Side-chain replacements in a minibinder against an MmcQ/YjbR family protein

Our target is an MmcQ/YjbR family DNA-binding protein from Alistipes: MGNDWTKDFGFAREEIFRSEETLRTIRHIRASWGGEPEFLWEKFPDYAVFRRQDNAKWYAVILTVQAGKLGLADEGRTEILDIRADAETMARSLDFEHYFPGYHMNKRTWLTVRLDGSVPFGEIAPLIARSYELAGKK

We start from this 79-residue minibinder: SLLDYDLLNITAEEVREEAEKLGVDLDEPDEVMGFVLIELDALDGKPDFDYVSRELAKKNNDERFEFAAEQAREIARKQ

In silico complex, binder last:
Amino acid sequence: MGNDWTKDFGFAREEIFRSEETLRTIRHIRASWGGEPEFLWEKFPDYAVFRRQDNAKWYAVILTVQAGKLGLADEGRTEILDIRADAETMARSLDFEHYFPGYHMNKRTWLTVRLDGSVPFGEIAPLIARSYELAGKK
Amino acid sequence: SLLDYDLLNITAEEVREEAEKLGVDLDEPDEVMGFVLIELDALDGKPDFDYVSRELAKKNNDERFEFAAEQAREIARKQ
């Protein structure tokens, strides 16, 4: 990371996130659907929203949160992914250590996943794809 | 952001207008709920999110805009 004159928000936004799993997730979304993160709030510059290009529906949100907000005893901040999930996925996945009810989202229809490297990316990628599909219904 | 508004006098219509400006789908319950939660977190670093989440879950989207405006006004009065 340099202190180059990057006025593109893409360069500045990569410096916001510290977790390699977060950066991998962003690259995966970009490669899969061409999605670029949208940063809608200046006060929370690390709130990244991803919406489908064809219908503008949100299918992923990436943010940094104090671990205590998730009910964890851990100290400090953790990076998380919010995605749409059906009831079966919610019931199967929730463990309150790596998977949580949607943070800042509808807790019956959104799932939160820690992006700390403890969840294999092979589990995360299909969940994002499913969220993308769910954002197409309704 | 709701921070761009006169929070002491903010209305449900102004909250709705901000959501529209940001491209939130006003017919999508999950997007409106997420918008309200994120905006209230931005205004107050320590909201009772269990309470807010439960209230929002009971409401339709028009009621959510009204609830958000009420919460924003209350936050502003404490400052």
């Amino acid at each position: 990371m340099g202190n180059d004159w990057t006025k593109d928000f893409g360069f500045a936004r990569e410096e916001i996130f510290r977790s390699e799993e977060t950066l991998r997730t962003i690259r995966h979304i970009r490669a899969s659907w061409g999605g670029e993160p949208e940063f809608l709030w200046e006060k929370f510059p690390d709130y990244a929203v991803f919406r489908r290009q064809d219908n503008a529906k949100w299918y992923a949100v990436i943010l940094t949160v104090q671990a205590g907000k998730l009910g964890l005893a851990d100290e400090g901040r953790t990076e998380i992914l919010d995605i749409r999930a059906d009831a079966e996925t919610m019931a199967r996945s929730l463990d309150f250590e790596h998977y949580f009810p949607g943070y800042h989202m509808n807790k019956r229809t959104w799932l939160t996943v820690r992006l700390d490297g403890s969840v294999p990316f092979g589990e995360i990628a299909p969940l994002i794809a499913r969220s993308y599909e769910l954002a197409g219904k309704k | 952001s709701l921070l761009d508004y006169d929070l002491l006098n903010i209305t449900a219509e102004e909250v709705r207008e901000e959501a529209e400006k940001l491209g939130v789908d006003l017919d999508e319950p999950d997007e409106v709920m997420g918008f309200v939660l994120i905006e209230l977190d931005a205004l107050d670093g320590k909201p009772d999110f269990d309470y807010v989440s439960r209230e929002l879950a009971k409401k339709n989207n028009d009621e959510r805009f009204e609830f958000a405006a009420e919460q924003a006004r209350e936050i502003a009065r404490k400052q």

Nothing here is measured; the structures and the effects on binding are all computed predictions.

1. Once we change the binder's Asp30 to Tyr and Glu31 to Phe, predicted affinity is much lower. In the parent sequence, these helix 2 acids are well connected: Asp30 forms a salt bridge with target Arg84 and hydrogen bonds with target Asn106, Thr109 and Trp110, while Glu31 bonds to the backbone of target Trp58. The variant cannot be placed reliably, perhaps because aromatic rings cannot reproduce that polar network.

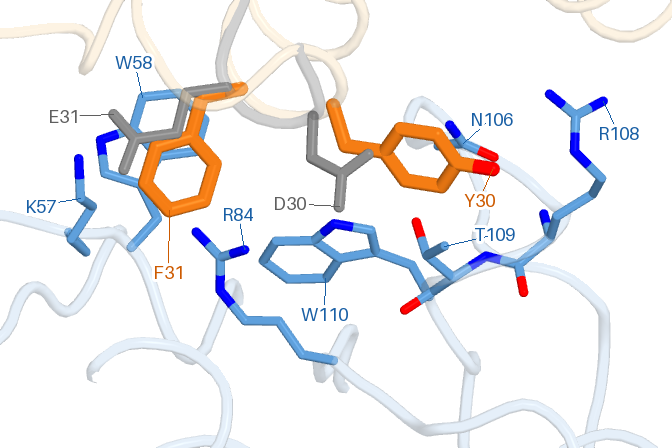
Asp30 to Tyr and Glu31 to Phe near target Trp58, Arg84 and Trp110, with old side chains gray, new ones orange and target residues blue. Only one of the repeated predictions is pictured each time, with dashes for its possible hydrogen bonds; the discussion ignores those that don't recur across predictions.

2. Modeling suggests that Gly34 to Tyr with Ala42 to Tyr, both in helix 2, greatly loosens binding. In the parent sequence, Gly34 grazes target His104 and Met105, and Ala42 rests against target Phe44. No dependable arrangement emerges for the variant. Crowding is plausible, but we cannot tell at which position.

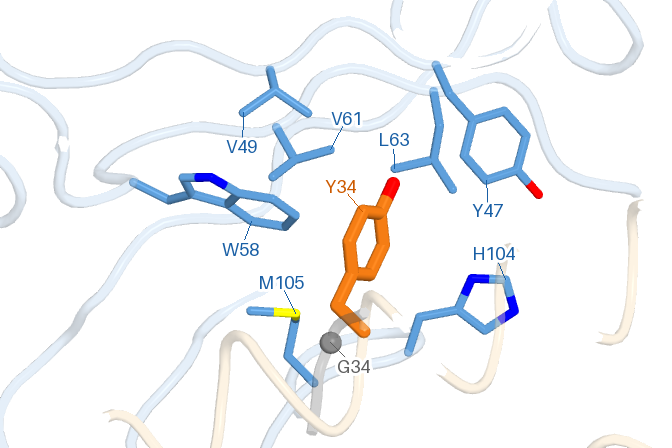
Gly34 to Tyr, with target Trp58, His104 and Met105.

3. The bottom line on Ser53 to Asp: greatly improved predicted binding. This helix 3 serine hardly reaches target Lys107, whereas aspartate lies against it and forms a salt bridge, so charge pairing probably explains the gain. Elsewhere, binder Asp41 gains a hydrogen bond to target His104, and binder Gly45 loses its backbone bond to target Lys69. This variant becomes the parent sequence.

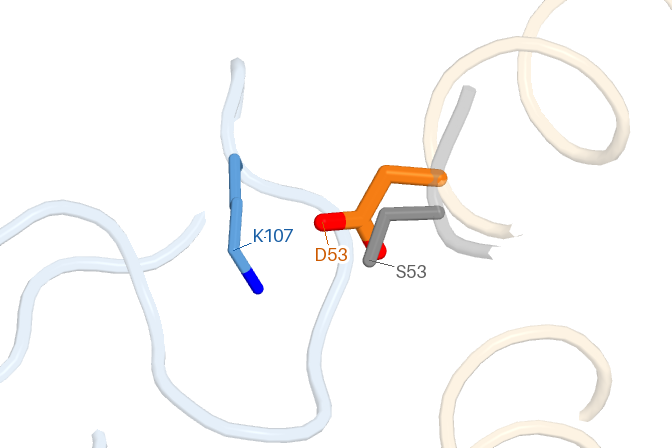
Ser53 to Asp, with target Lys107.

4. If the binder takes on Glu31 to Ile, its engagement with the target is expected to be severely impaired. Glutamate here hydrogen bonds to target Trp58, including its backbone, and pairs with target Arg84. Isoleucine offers only nonpolar contact with target Trp58 and Trp110, and binder Asp30 also loses its bridge to Arg84. Packing apparently cannot replace those polar links, so Glu31 stays.

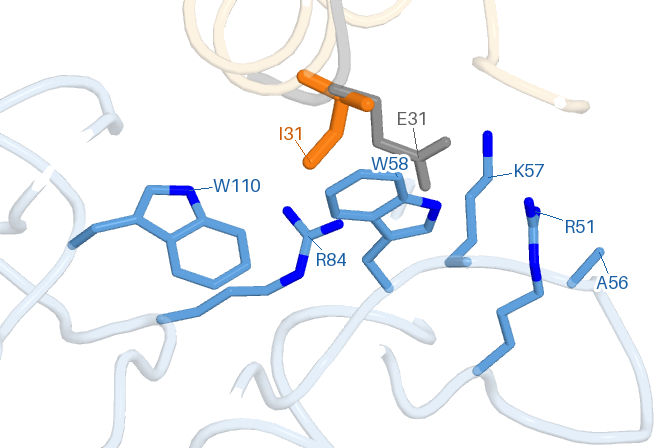
Glu31 to Ile, with target Trp58, Arg84 and Trp110.

5. The next variant changes Ala42 to Ile, and the computed verdict is stabilizing for binding. Alanine touches target Phe44 and makes a backbone hydrogen bond to target Lys43. Isoleucine instead nestles against target Trp41, Lys43 and Phe44, probably covering this aromatic patch better than a methyl group can. Binder Gly45 also regains its bond to target Lys69. We carry Ile42 forward.

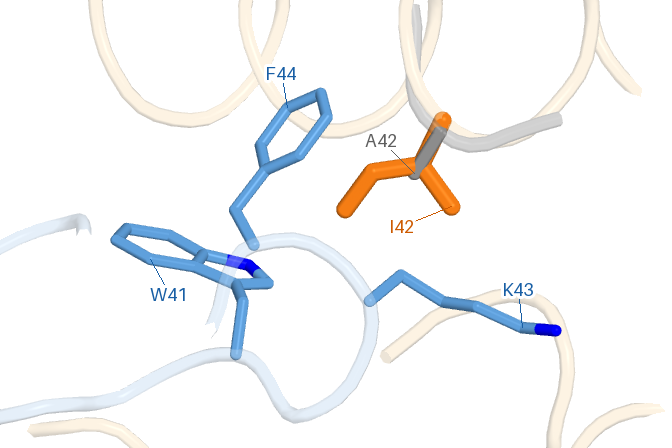
Ala42 to Ile, with target Trp41, Lys43 and Phe44.

6. Once Asp44 to Pro and Pro47 to Val are in the sequence, predicted affinity is higher. Neither loop position keeps a lasting contact with the target, before or after. Elsewhere, binder Asp41 gains a hydrogen bond to target Tyr47, and binder Glu39 settles against target Trp41. Binder Leu3 moves from target Lys43 to Phe44, which binder Ile38 and Asp41 leave. The loop may act indirectly by reseating helix 2. We cannot divide the credit, and both replacements join the parent sequence.

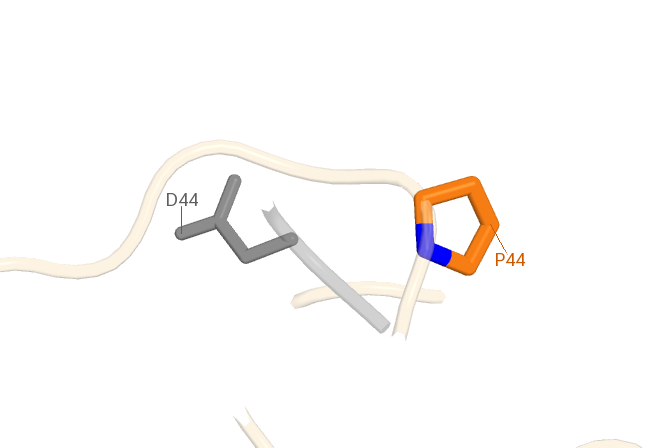
Asp44 to Pro, with no target residue near enough to draw.

7. The modeled complex suggests that Phe49 to Tyr, compared with the parent sequence, loosens binding. Either ring at this helix 3 position leans on target His104, so the contacts do not explain the cost of the added hydroxyl. We keep phenylalanine.

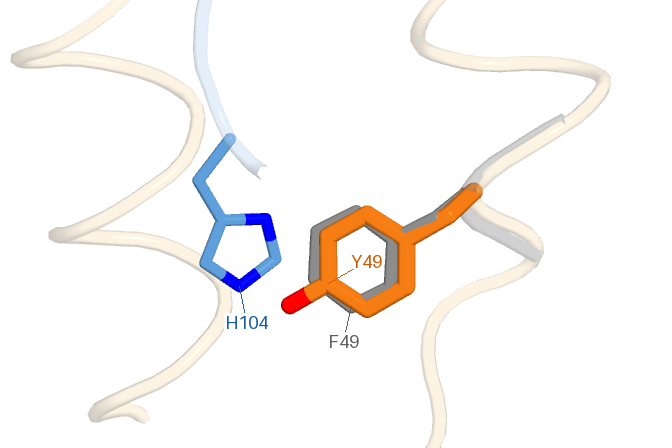
Phe49 to Tyr, with target His104.

8. For Met33 to Glu, the bottom line is poorer predicted binding. Methionine, in helix 2, lies against target Asn106. Glutamate keeps that contact and adds a hydrogen bond, but binder Asp30 loses both its bond and its packing with Asn106. The acids may compete for one partner, so a new hydrogen bond need not be a net gain.

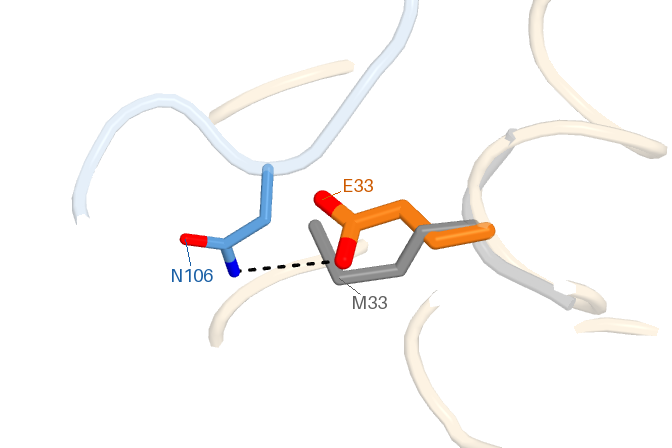
Met33 to Glu, with target Asn106.

9. If the binder takes on Glu31 to Asp and Gly34 to Ser, its predicted engagement is strongly impaired. The shorter acid pairs with target Arg84 and still touches target Trp58, but no longer hydrogen bonds to it. Serine reaches further than glycine, meeting target Trp58 and Met105 and bonding to the backbone of target His104. Meanwhile, binder Asp41 and Ile42 lose their links to target Tyr47. The losses seem to outweigh the gains, though neither replacement is tested alone.

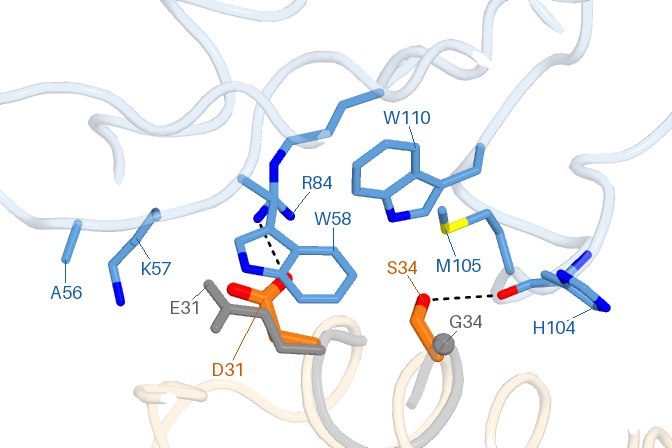
Glu31 to Asp and Gly34 to Ser, with target Trp58, Arg84, His104 and Met105.

10. Now the change is Glu31 to Tyr, and the computed verdict is strongly destabilizing for binding. Where glutamate hydrogen bonds to target Trp58, tyrosine yields no trustworthy complex to inspect. Together with the earlier replacements here, this suggests that the site suits both the reach and the carboxylate of glutamate.

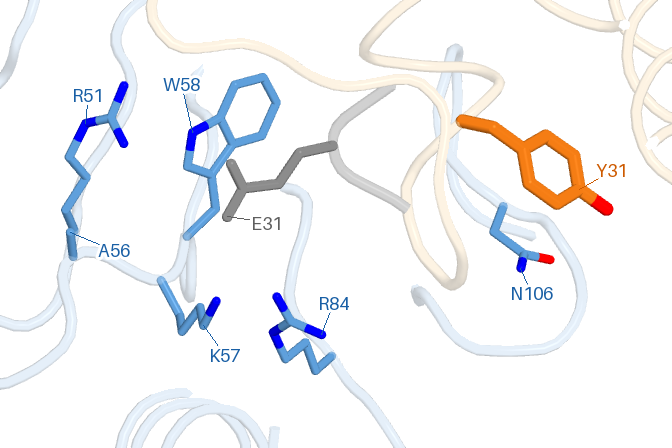
Glu31 to Tyr, with target Lys57, Trp58 and Arg84.

11. Once Glu39 to Ala and Phe49 to Met are in place, predicted affinity is far lower. Glu39, in helix 2, lies against target Trp41 and hydrogen bonds to it, while alanine holds no persistent contact. Methionine only brushes target His104, where phenylalanine rests its ring. Either loss, or both, could account for the drop.

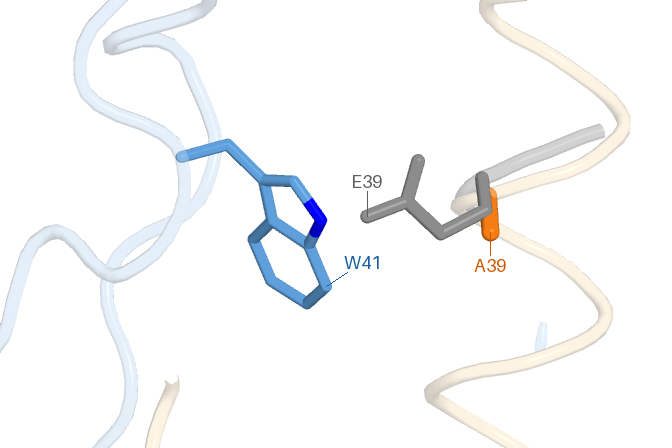
Glu39 to Ala, with target Trp41.

12. The modeled complex suggests that Asp41 to Leu loosens binding sharply. This helix 2 aspartate hydrogen bonds to target Tyr47 and His104. Leucine, similar in shape, touches target Phe44 and His104, but its side chain cannot accept hydrogen bonds. Although the surroundings are aromatic, their polar groups seem to matter most here.

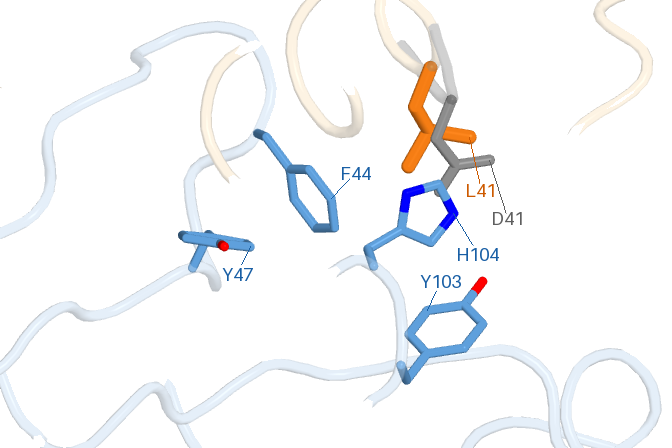
Asp41 to Leu, with target Phe44, Tyr47 and His104.

13. The upshot of Gly23 to Glu with Val24 to Tyr is much poorer predicted binding. In this loop of the parent sequence, Gly23 makes a backbone hydrogen bond to target Arg51, and Val24 skims target Arg51 and Trp58. Neither new residue maintains a contact, and the binder shifts, losing interactions with target Trp41, Phe44 and Tyr47. The larger side chains may not fit, but we cannot single out either.

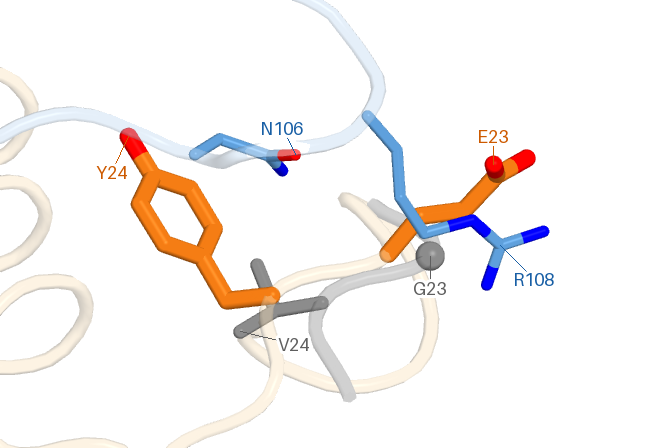
Gly23 to Glu and Val24 to Tyr, with target Asn106 and Arg108.

14. If the binder takes on Gly23 to Ser, its engagement is expected to be roughly preserved. The hydrogen bond to target Arg51 survives, presumably because it uses the backbone and a small side chain leaves it undisturbed. With no clear gain, the parent sequence keeps glycine.

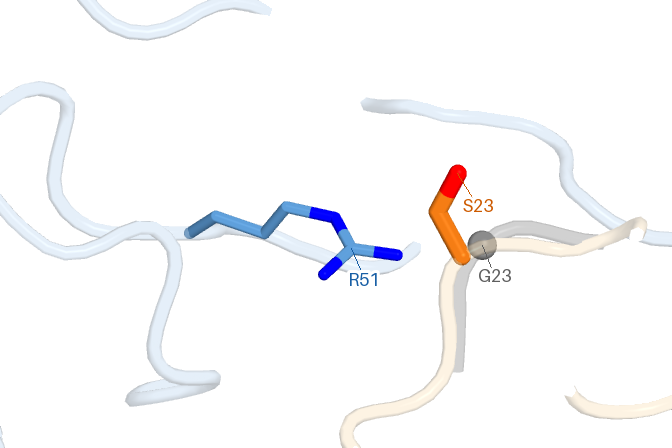
Gly23 to Ser, with target Arg51.

15. For Ile42 to Tyr, the computed verdict is strongly destabilizing for binding. Isoleucine sits among target Trp41, Phe44 and Tyr47. The variant docks differently, with tyrosine against target Lys57 and Trp58 and hydrogen bonded to the Trp58 backbone and target Arg84. Tyrosine is probably too bulky for the original patch, which also fits the earlier variant containing Tyr42.

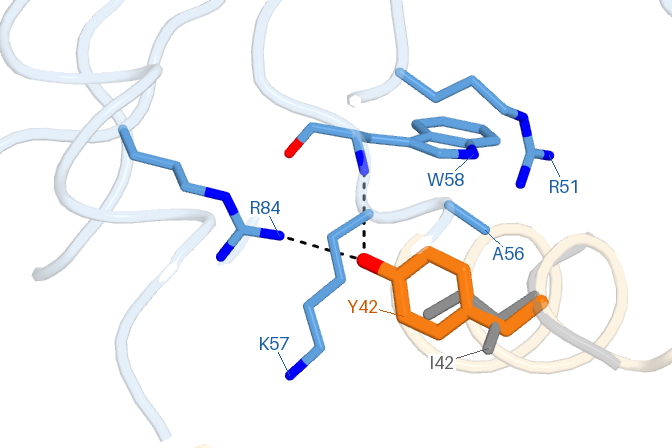
Ile42 to Tyr, with target Lys57, Trp58 and Arg84.

16. Once Leu3 to Arg is in the sequence, predicted affinity is essentially unchanged. Either residue at this loop position lies against target Phe44, and arginine's long side chain may stand in for leucine's. We retain Leu3.

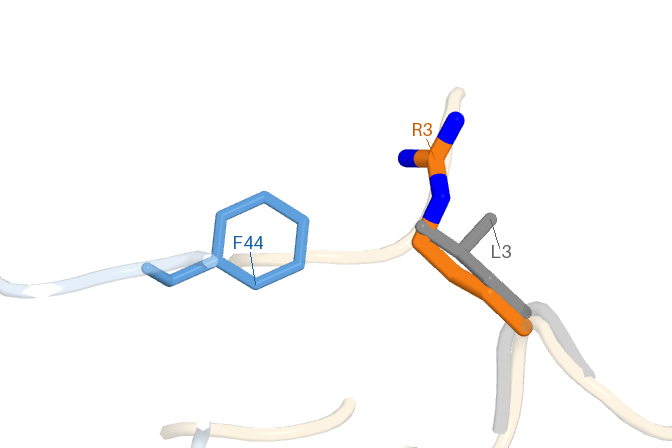
Leu3 to Arg, with target Phe44.

The best design carries Ala42 to Ile, Asp44 to Pro, Pro47 to Val and Ser53 to Asp. It has a confidently modeled interface and is predicted to bind far better than the starting design.

Its sequence is: SLLDYDLLNITAEEVREEAEKLGVDLDEPDEVMGFVLIELDILPGKVDFDYVDRELAKKNNDERFEFAAEQAREIARKQ

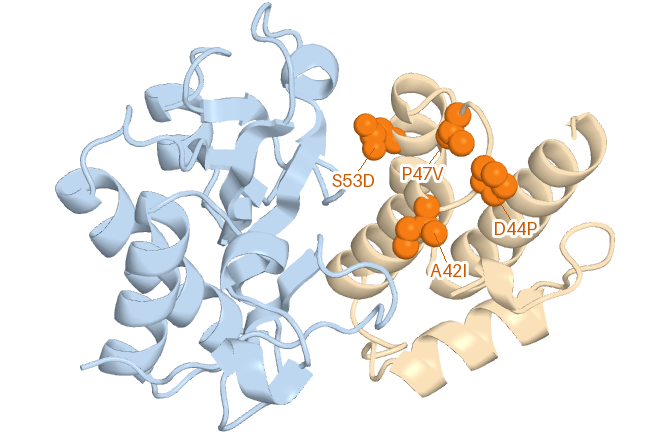
The whole final complex, with the target pale blue, the binder pale orange and side chains that differ from the start as orange spheres.

So what does this target want? The predictions favor an interface built around binder helix 2, with precisely placed acids. Asp30 serves target Arg84, Asn106, Thr109 and Trp110, Glu31 reaches target Trp58, and Asp41 links target Tyr47 and His104. Outside that helix, binder Asp53 pairs with target Lys107, while binder Asp25 and Glu28, never varied, pair with target Lys57.

The predictions also favor well-fitted nonpolar side chains on the binder: Ile42 in the target's aromatic patch, Phe49 against target His104 and Met33 beside target Asn106. Support for binder Gly34, Glu39 and the loop with Pro44 and Val47 comes only from paired replacements, while position 3 tolerates arginine and position 23 tolerates serine. The models argue against trading the hydrogen-bonding acids for hydrophobic residues, placing tyrosine at 31, 42 or 49, enlarging 23 and 24 together, or adding glutamate at 33, where its new bond appears to cost an existing one.